# Fitting a helical minibinder to a carboxyltransferase surface

A strand-borne valine lies in the middle of this site on a biotin-dependent carboxyltransferase family protein from Burkholderiales. Other small hydrophobic residues surround it, with arginines and an acidic loop toward the edges. The binder was a 72-residue miniprotein that met this surface with two helices. All structures and binding changes described here came from a computational model that evaluated predicted interfaces, and none was measured.

Target sequence: MSIEVIRPGALSSFQDLGRGGYQHLGVPANGAMDERAHRLANALVGNAPGEATLEITLTGPTLRFHRAAVIAVCGADLDAWLDEQPLPRERAVVAPVGSTLSFERRRSGVRAYLAVRGGFELAMPMGSASTALRAGYGGHRGRAVRRGDTL

Starting binder: DEEERERKRREIRRDYAKAMRQAQDNAQDEVRDAKENAPNPEAAIEEIFERLLDEANKLYQKYKQMKRELAQ

Modelled complex:
């Protein structure tokens, strides 16, 4: 799957339900801050609830789809658009090949969650794809997305 | 002439949005039916989404082509 980050937004990182079973070793669980929105986004595209979503905080990224994808955006209302059309929240929507998803402004809430049918291709250190931003592992290269990343 | 061209741009955009919404709504209805009635719902749903992706790409390419032709 090939999604190009044209602009990264304020903070967008991959989260699943977190990294259980290792807290006794000082490993934080991480995971989606709004588990309900995360689970809903996955359910709308037919993913298992443990699949990673892109957790989008405050201002969202601009993403170009190099392959058609079924997507859903849940949680905060960040005024999502797919090219020249508003993206309806909390329903499955097709992003055709060559289309661009953007988030124009924050209308309500703090975090939105982007799910893609089939999930993202991410490593699973200690059983989770969640991004541990301070430690630098999980998700995409252990960090928030940046301009030019391919997801 | 420029006003007419802008009216046609709005019409092309509106027609595309309507066709895409209809395709997505039809797929949603099919998924609902597959969950309730299909002998293998997961396989049926996969096929429904594959068809939707193909249809959506065709609608999008037609939309882009119509915009290009109007700009000429």
């Amino acid at each position: 799957m090939s999604i190009e980050v044209i602009r990264p937004g304020a903070l967008s990182s991959f989260q699943d339900l977190g990294r259980g079973g290792y807290q006794h070793l000082g490993v934080p669980a991480n995971g989606a801050m709004d588990e309900r929105a995360h689970r809903l986004a996955n359910a709308l595209v037919g993913n298992a609830p443990g699949e990673a979503t892109l957790e989008i905080t405050l201002t969202g990224p601009t993403l170009r789809f190099h392959r058609a994808a079924v997507i859903a955006v849940c949680g905060a209302d960040l005024d999502a658009w797919l090219d020249e059309q508003p993206l309806p929240r909390e329903r499955a929507v097709v992003a055709p090949v060559g289309s661009t998803l953007s988030f124009e402004r924050r209308r309500s809430g703090v975090r939105a969650y982007l799910a893609v049918r089939g999930g993202f291709e991410l490593a699973m250190p200690m059983g989770s794809a969640s991004t541990a931003l301070r430690a630098g592992y999980g998700g995409h290269r252990g960090r928030a997305v940046r301009r030019g990343d391919t997801l | 002439d420029e006003e007419e061209r802008e009216r046609k741009r709005r019409e092309i955009r509106r027609d595309y949005a309507k066709a895409m919404r209809q395709a997505q709504d039809n797929a949603q209805d099919e998924v609902r039916d597959a969950k309730e009635n299909a002998p293998n719902p997961e396989a049926a749903i996969e096929e429904i989404f594959e068809r939707l992706l193909d249809e959506a790409n065709k609608l999008y390419q037609k939309y882009k082509q119509m915009k290009r032709e109007l700009a000429q």

At the outset, the binder's Leu52, Leu53 and Ala56 gathered around that valine, the target's Val94, while its Gln24 hydrogen-bonded to the valine's backbone. Each candidate carried one or more substitutions in the binder and was compared with the best design so far.

## The central valines and their surroundings

Glu46Ser + Leu53Val + Ala56Met + Asn57Asp ranked far lower than the start, and the model could not place it reliably. Originally, Glu46 formed a salt bridge with the target's Arg117, Leu53 covered its Ala68, Ala69, Val70 and Val94, and Asn57 hydrogen-bonded to its Val97 backbone. Those interactions were all put at risk, and methionine added bulk beside Val94, so no single cause could be identified.

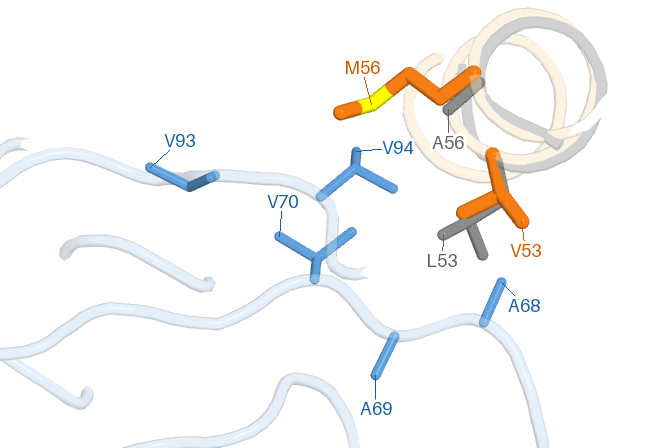
Leu53Val and Ala56Met laid onto the earlier pose near the target's Ala68, Val70 and Val94, with old side chains gray, new ones orange and target residues blue. These views use one predicted model apiece and draw its polar contacts as dashes; the discussion ignores those that don't recur across predictions.

Leu53Ala gave a predicted loss. Where leucine had spanned the hydrophobic patch, alanine only grazed the target's Ala68. The binder's Gln24 picked up contact with Val94, but that apparently did not make up for the uncovered surface.

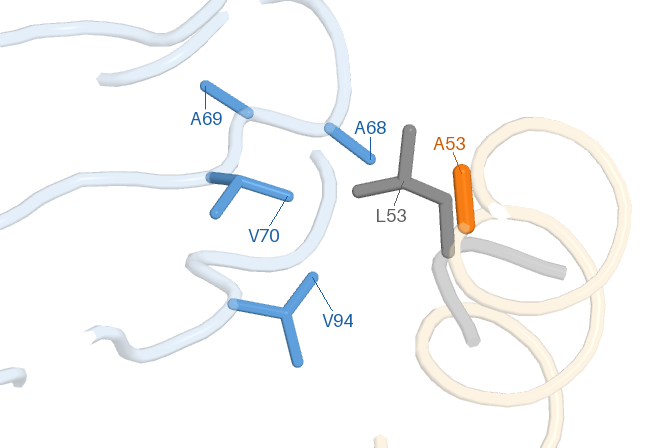
Leu53Ala beside the target's Ala68, Ala69, Val70 and Val94.

Arg13Tyr underperformed badly in silico. The arginine, on the first helix, had only brushed the target's Glu84 and Gln85, yet the tyrosine variant had no dependable docking arrangement. Such light contacts did not explain so large an effect.

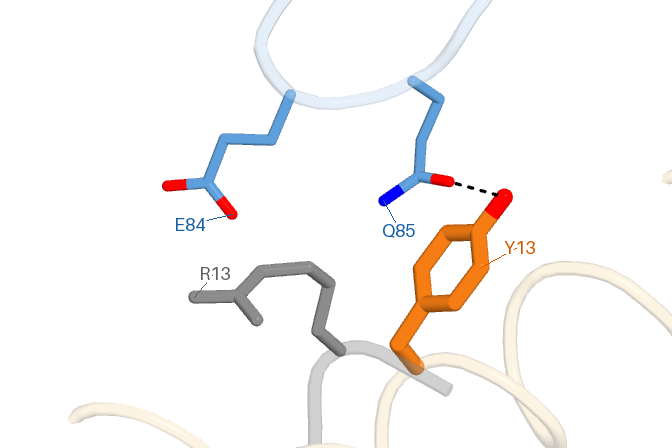
Arg13Tyr near the target's Glu84 and Gln85.

Glu42Asp + Phe49Tyr + Leu53Phe + Ala56Leu ranked much worse, and its placement was uncertain. Glu42 had made no steady contact, but Phe49 had rested against the target's Val70 and Arg117, and the other two positions faced Val94. Enlarging several neighbors together may have crowded the interface.

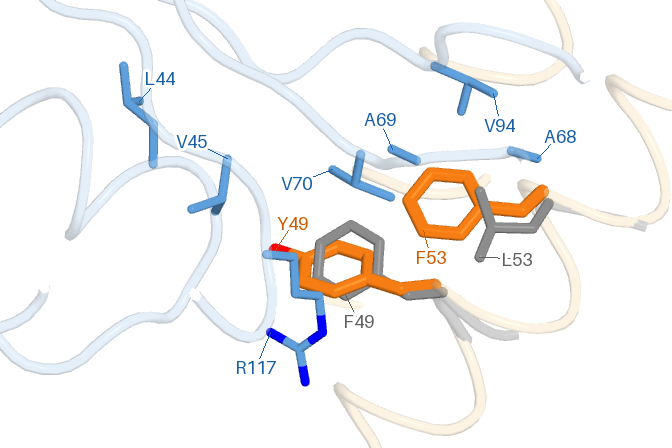
Leu53Phe and Phe49Tyr overlaid on the earlier pose, with the target's Ala68, Val70, Val94 and Arg117.

Arg13Phe + Ala56Val + Asn57Asp + Lys67Arg produced a large predicted loss, with no trustworthy complex to inspect. Valine added branching where Ala56 had met the target's Val94. Aspartate lacked the amide hydrogens of Asn57, which may have mattered for the bond to the Val97 backbone. Lys67's salt bridge with the target's Glu84 and the light contact at position 13 were also in play, so these remained guesses.

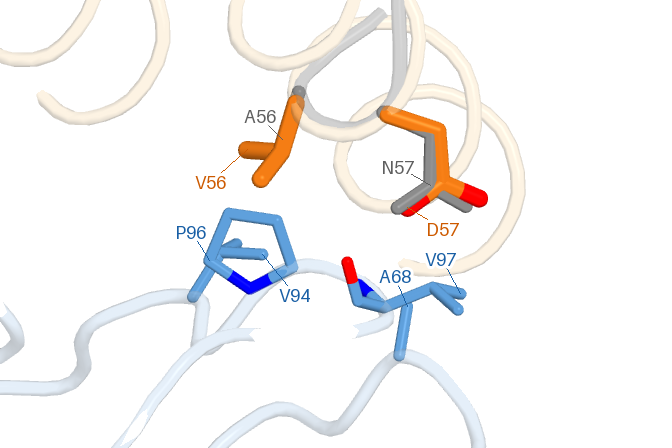
Ala56Val and Asn57Asp superimposed on the earlier pose near the target's Val94, Pro96 and Val97.

## Where the two helices met the target's strands

Gln24Leu ranked higher and became the best design so far. Glutamine had touched the target's Val93 and hydrogen-bonded to the Val94 backbone, whereas leucine lay across Ala92, Val93 and Val94. Nearby, the binder's Met20 gained contact with Val94, its Leu53 lost that contact, and its Arg21 settled against the target's Arg91. Covering this nonpolar strand was probably worth more than the surrendered hydrogen bond.

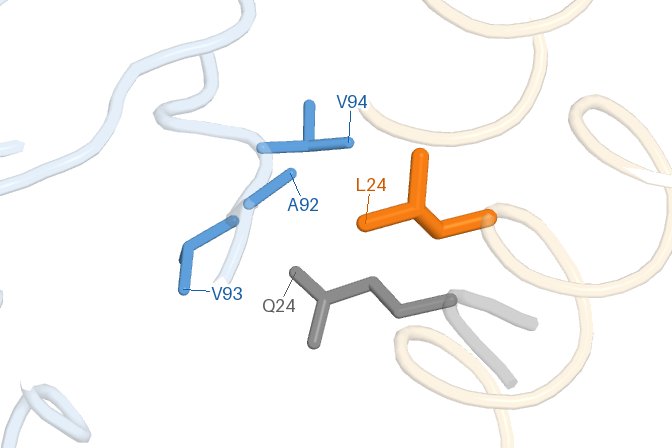
Gln24Leu against the target's Ala92, Val93 and Val94.

Tyr16Met + Met20Phe + Phe49Trp + Tyr60Trp ranked far below that design, and the model found no convincing fit. Tyr16 had been a marginal contact, but Met20 and Phe49 had covered the target's Val94 and Val70, and Tyr60 had hydrogen-bonded to its Asp83 while lying against Pro96 and Ser99. Larger rings may have been hard to accommodate, and tryptophan could not have offered Asp83 the same hydroxyl.

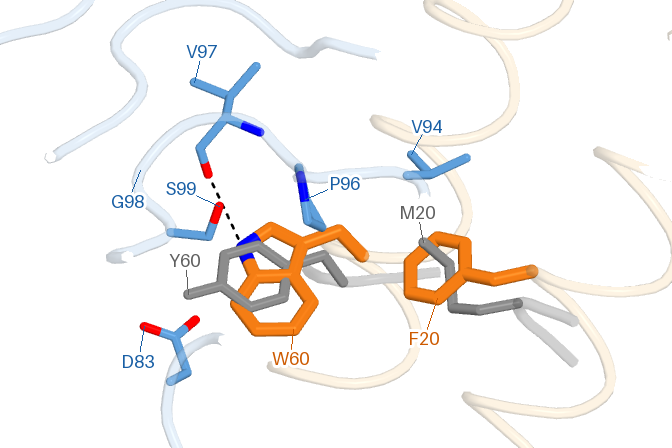
Tyr60Trp and Met20Phe near the target's Asp83, Val94, Pro96 and Ser99.

Arg13Phe + Asp15Ser + Phe49Tyr + Leu53Tyr outperformed the Gln24Leu design in silico, and all four substitutions were carried forward. Tyr53 kept leucine's contacts with the target's Ala68 and Ala69, reached Val70 and hydrogen-bonded to its backbone. Tyr49 stayed against Val70 and Arg117, Phe13 made firmer contact with Gln85 than arginine had, and position 15 remained off the interface. The binder's Leu24 also reached Val70, while its Arg21 and Tyr63 lost packing against Arg91 and Glu84.

This comparison could not divide the credit. Arg13Phe and Phe49Tyr had both appeared in poorly ranked combinations, which showed why a group's result should not be assigned to each member.

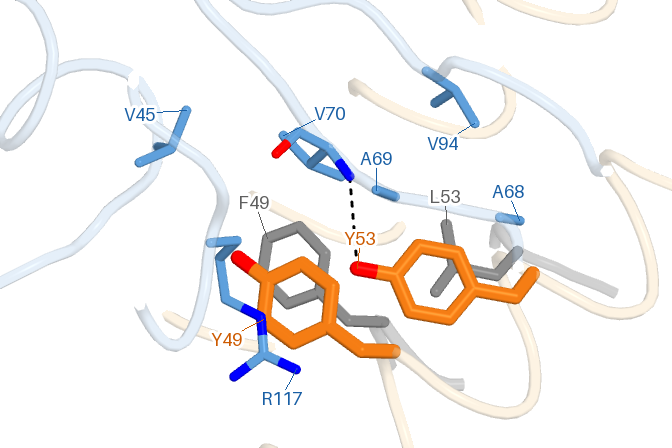
Leu53Tyr and Phe49Tyr beside the target's Ala68, Ala69, Val70 and Arg117.

## The edge at Arg91

Arg21Gln brought a steep predicted loss. The binder's arginine had sat close to the target's Arg91, a like-charge pairing that would ordinarily look unfavorable. Glutamine removed the charge and kept only a glancing contact, so any relief of repulsion evidently did not pay off.

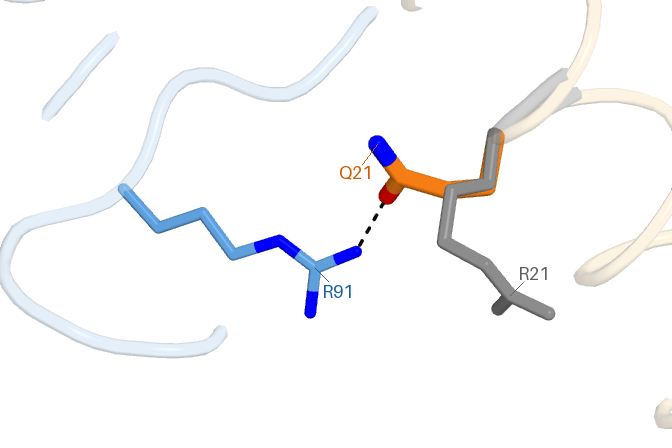
Arg21Gln next to the target's Arg91.

Arg21Met also ranked far lower. Methionine did lie against the target's Arg91, but the binder's Tyr53 lost its hydrogen bond to the Val70 backbone and its Tyr60 lost contact with Ser99. A long, neutral side chain was not enough, and those distant changes suggested a shift in how the binder sat.

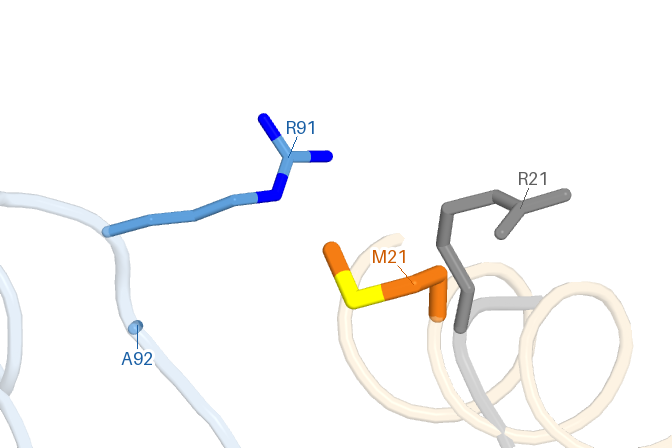
Arg21Met alongside the target's Arg91 and Ala92.

## The face along Val70, Arg117 and Arg91

Tyr49Phe, a return to the starting residue, ranked worse. The ring still met the target's Val70 and Arg117, but the binder's Leu24 lost Val70 and its Glu46 lost the salt bridge to Arg117. This isolated a benefit from the tyrosine hydroxyl, perhaps through positioning its neighbors, since it showed no hydrogen bond of its own to the target.

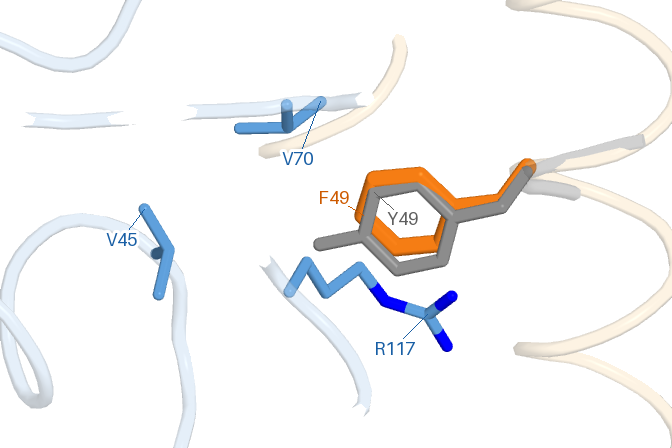
Tyr49Phe near the target's Val45, Val70 and Arg117.

With Leu52Gln the predicted loss was large, and the binder could no longer be docked with confidence. Leucine had pressed against the target's Val94. A polar amide was probably a poor partner for that valine, and it may also have weakened the packing between the binder's helices.

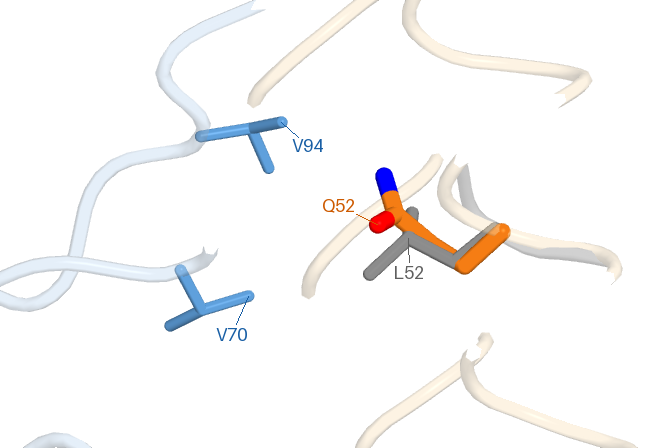
Leu52Gln laid onto the earlier pose beside the target's Val70 and Val94.

Glu46Lys underperformed in silico. Glutamate had paired with the target's Arg117, while lysine made no steady contact. The charge reversal removed an attraction and put a positive group in the arginine's vicinity, a plausible reason for the drop.

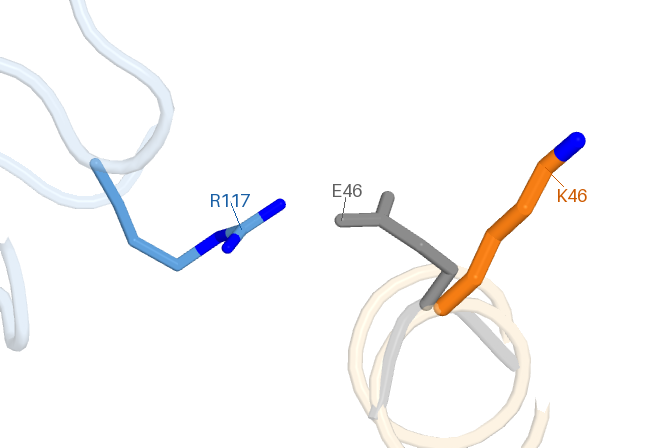
Glu46Lys near the target's Arg117.

Leu24Glu + Gln28Lys + Tyr49Gln + Tyr53His ranked far worse, with no reliable placement. Gln28 had only skimmed the target's Leu44 and Ala92, but the other three had covered much of the nonpolar surface around Val70 and Val94. Making them charged or more polar probably undermined that coverage, although their effects could not be separated.

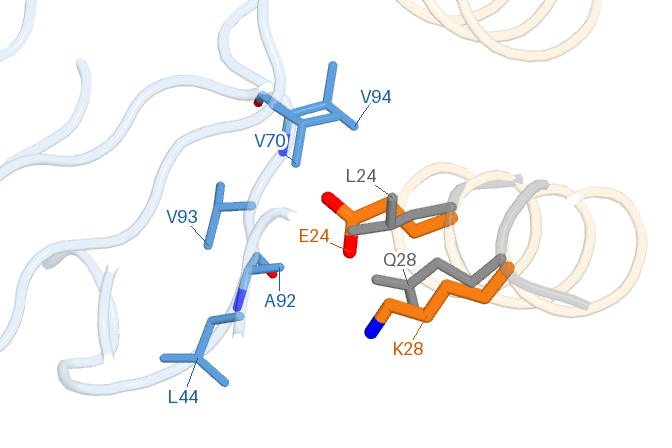
Leu24Glu and Gln28Lys overlaid on the earlier pose near the target's Leu44, Ala92, Val93 and Val94.

Tyr49Gln alone fell far down the ranking and likewise left the docking unresolved. Glutamine retained hydrogen-bonding ability but lacked the flat ring that had rested on the target's Val70 and Arg117. Together with the milder loss for phenylalanine, this suggested that the ring mattered most and the hydroxyl refined the fit.

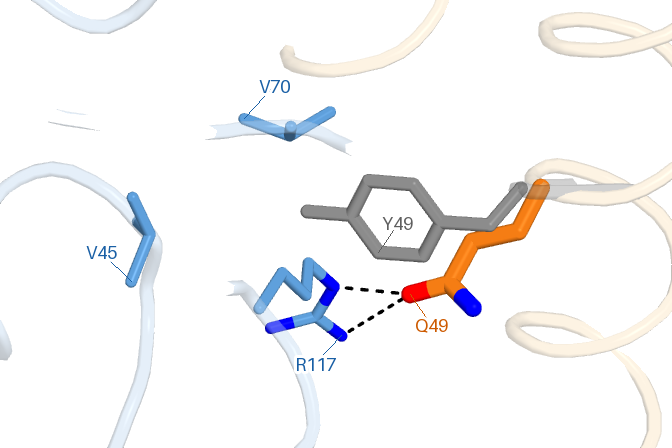
Tyr49Gln superimposed on the earlier pose with the target's Val45, Val70 and Arg117.

Arg21Glu caused a large predicted loss, even though it replaced the like-charge pairing with a salt bridge to the target's Arg91. Neutral polar, hydrophobic and acidic replacements had now all fared much worse than arginine. The contacts did not explain this preference, and an attractive ion pair was no guarantee of a better-ranked interface.

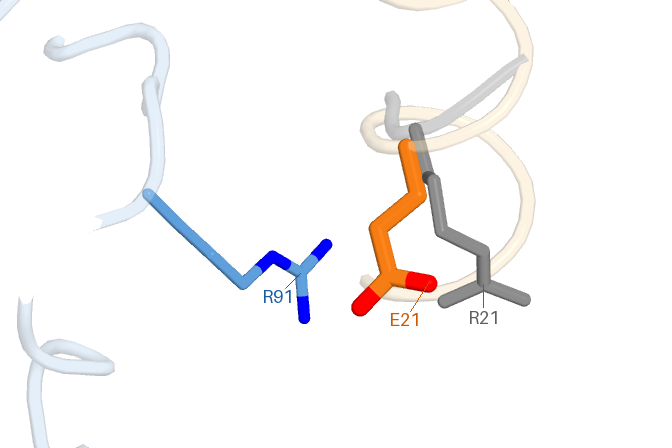
Arg21Glu facing the target's Arg91.

## The loop from Asp83 to Gln85

Ala17Pro delivered a predicted gain and became the best design so far. Alanine had made no steady contact, whereas proline nestled against the target's Gln85. The binder's Tyr16 also closed on Gln85, and its Phe13 gained contact with Glu84 and a backbone hydrogen bond to Gln85. In exchange, Leu24 lost the target's Val70, and Tyr53 lost its hydrogen bond there.

Proline usually disrupts a helix because its backbone nitrogen cannot donate a hydrogen bond. Here a local bend may have brought the first helix closer to the loop.

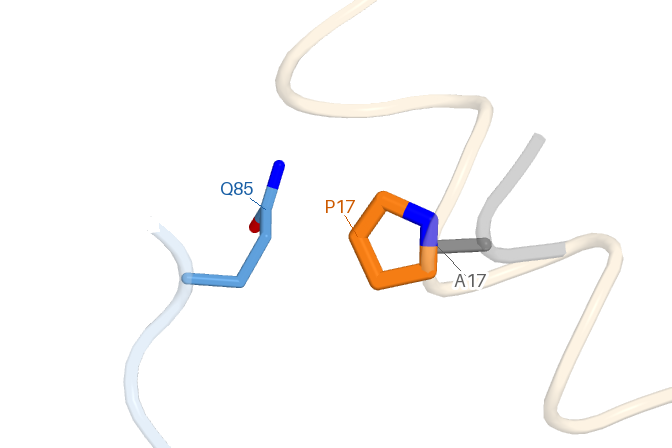
Ala17Pro beside the target's Gln85.

Phe13Tyr + Pro17Thr + Asn57His + Tyr60Asn ranked much lower, and its position on the target was poorly defined. It altered two residues that had gripped the target's Gln85, the asparagine bonded to the Val97 backbone, and the tyrosine that had bridged Asp83, Pro96 and Ser99. Disturbing both helices' loop contacts probably cost too much, but no single substitution could be blamed.

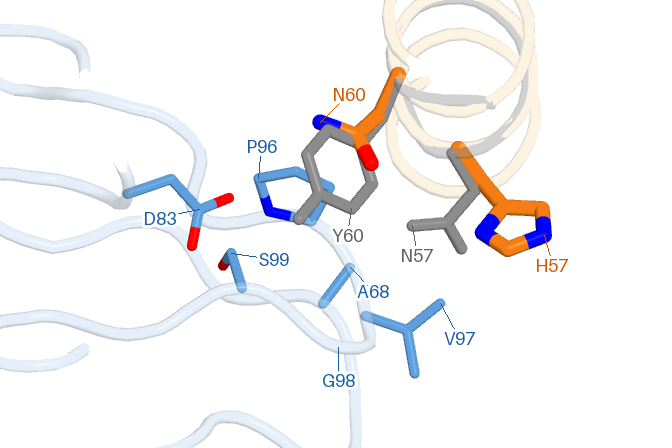
Tyr60Asn and Asn57His laid onto the earlier pose near the target's Asp83, Pro96, Val97 and Ser99.

## The whole interface

The best design overall carried Arg13Phe + Asp15Ser + Ala17Pro + Gln24Leu + Phe49Tyr + Leu53Tyr. It ranked far higher than the start, with a confidently predicted interface.

Final binder: DEEERERKRREIFRSYPKAMRQALDNAQDEVRDAKENAPNPEAAIEEIYERLYDEANKLYQKYKQMKRELAQ

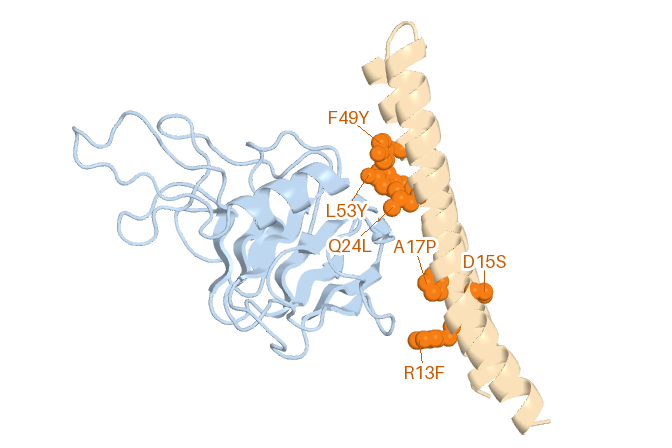
The final complex, with the target pale blue, the binder pale orange and side chains that differ from the start shown as orange spheres.

The predictions favored nonpolar coverage of the target's Val94 and its neighbors, supplied by the binder's Met20, Leu24, Leu52 and Ala56. Around the target's Val70, they preferred tyrosine at binder position 49 and a substantial side chain at 53, where the final design also had tyrosine. Polar replacements at 49 and 52, or trimming 53 to alanine, were disfavored. Every candidate that enlarged Ala56 ranked poorly, though always with other substitutions present.

At the loops, the favored design set Phe13, Tyr16 and Pro17 against the target's Gln85. It kept Asn57 bonded to the target's Val97 backbone, Tyr60 to Asp83, and Tyr63 and Lys67 to Glu84, although none of those four binder residues was tested alone.

At the charged edges, the predictions favored glutamate over lysine at binder position 46, even though its salt bridge to the target's Arg117 was absent from the final model. They also favored keeping the binder's Arg21 beside the target's Arg91, so that like-charge pair is one to avoid replacing on charge arguments alone.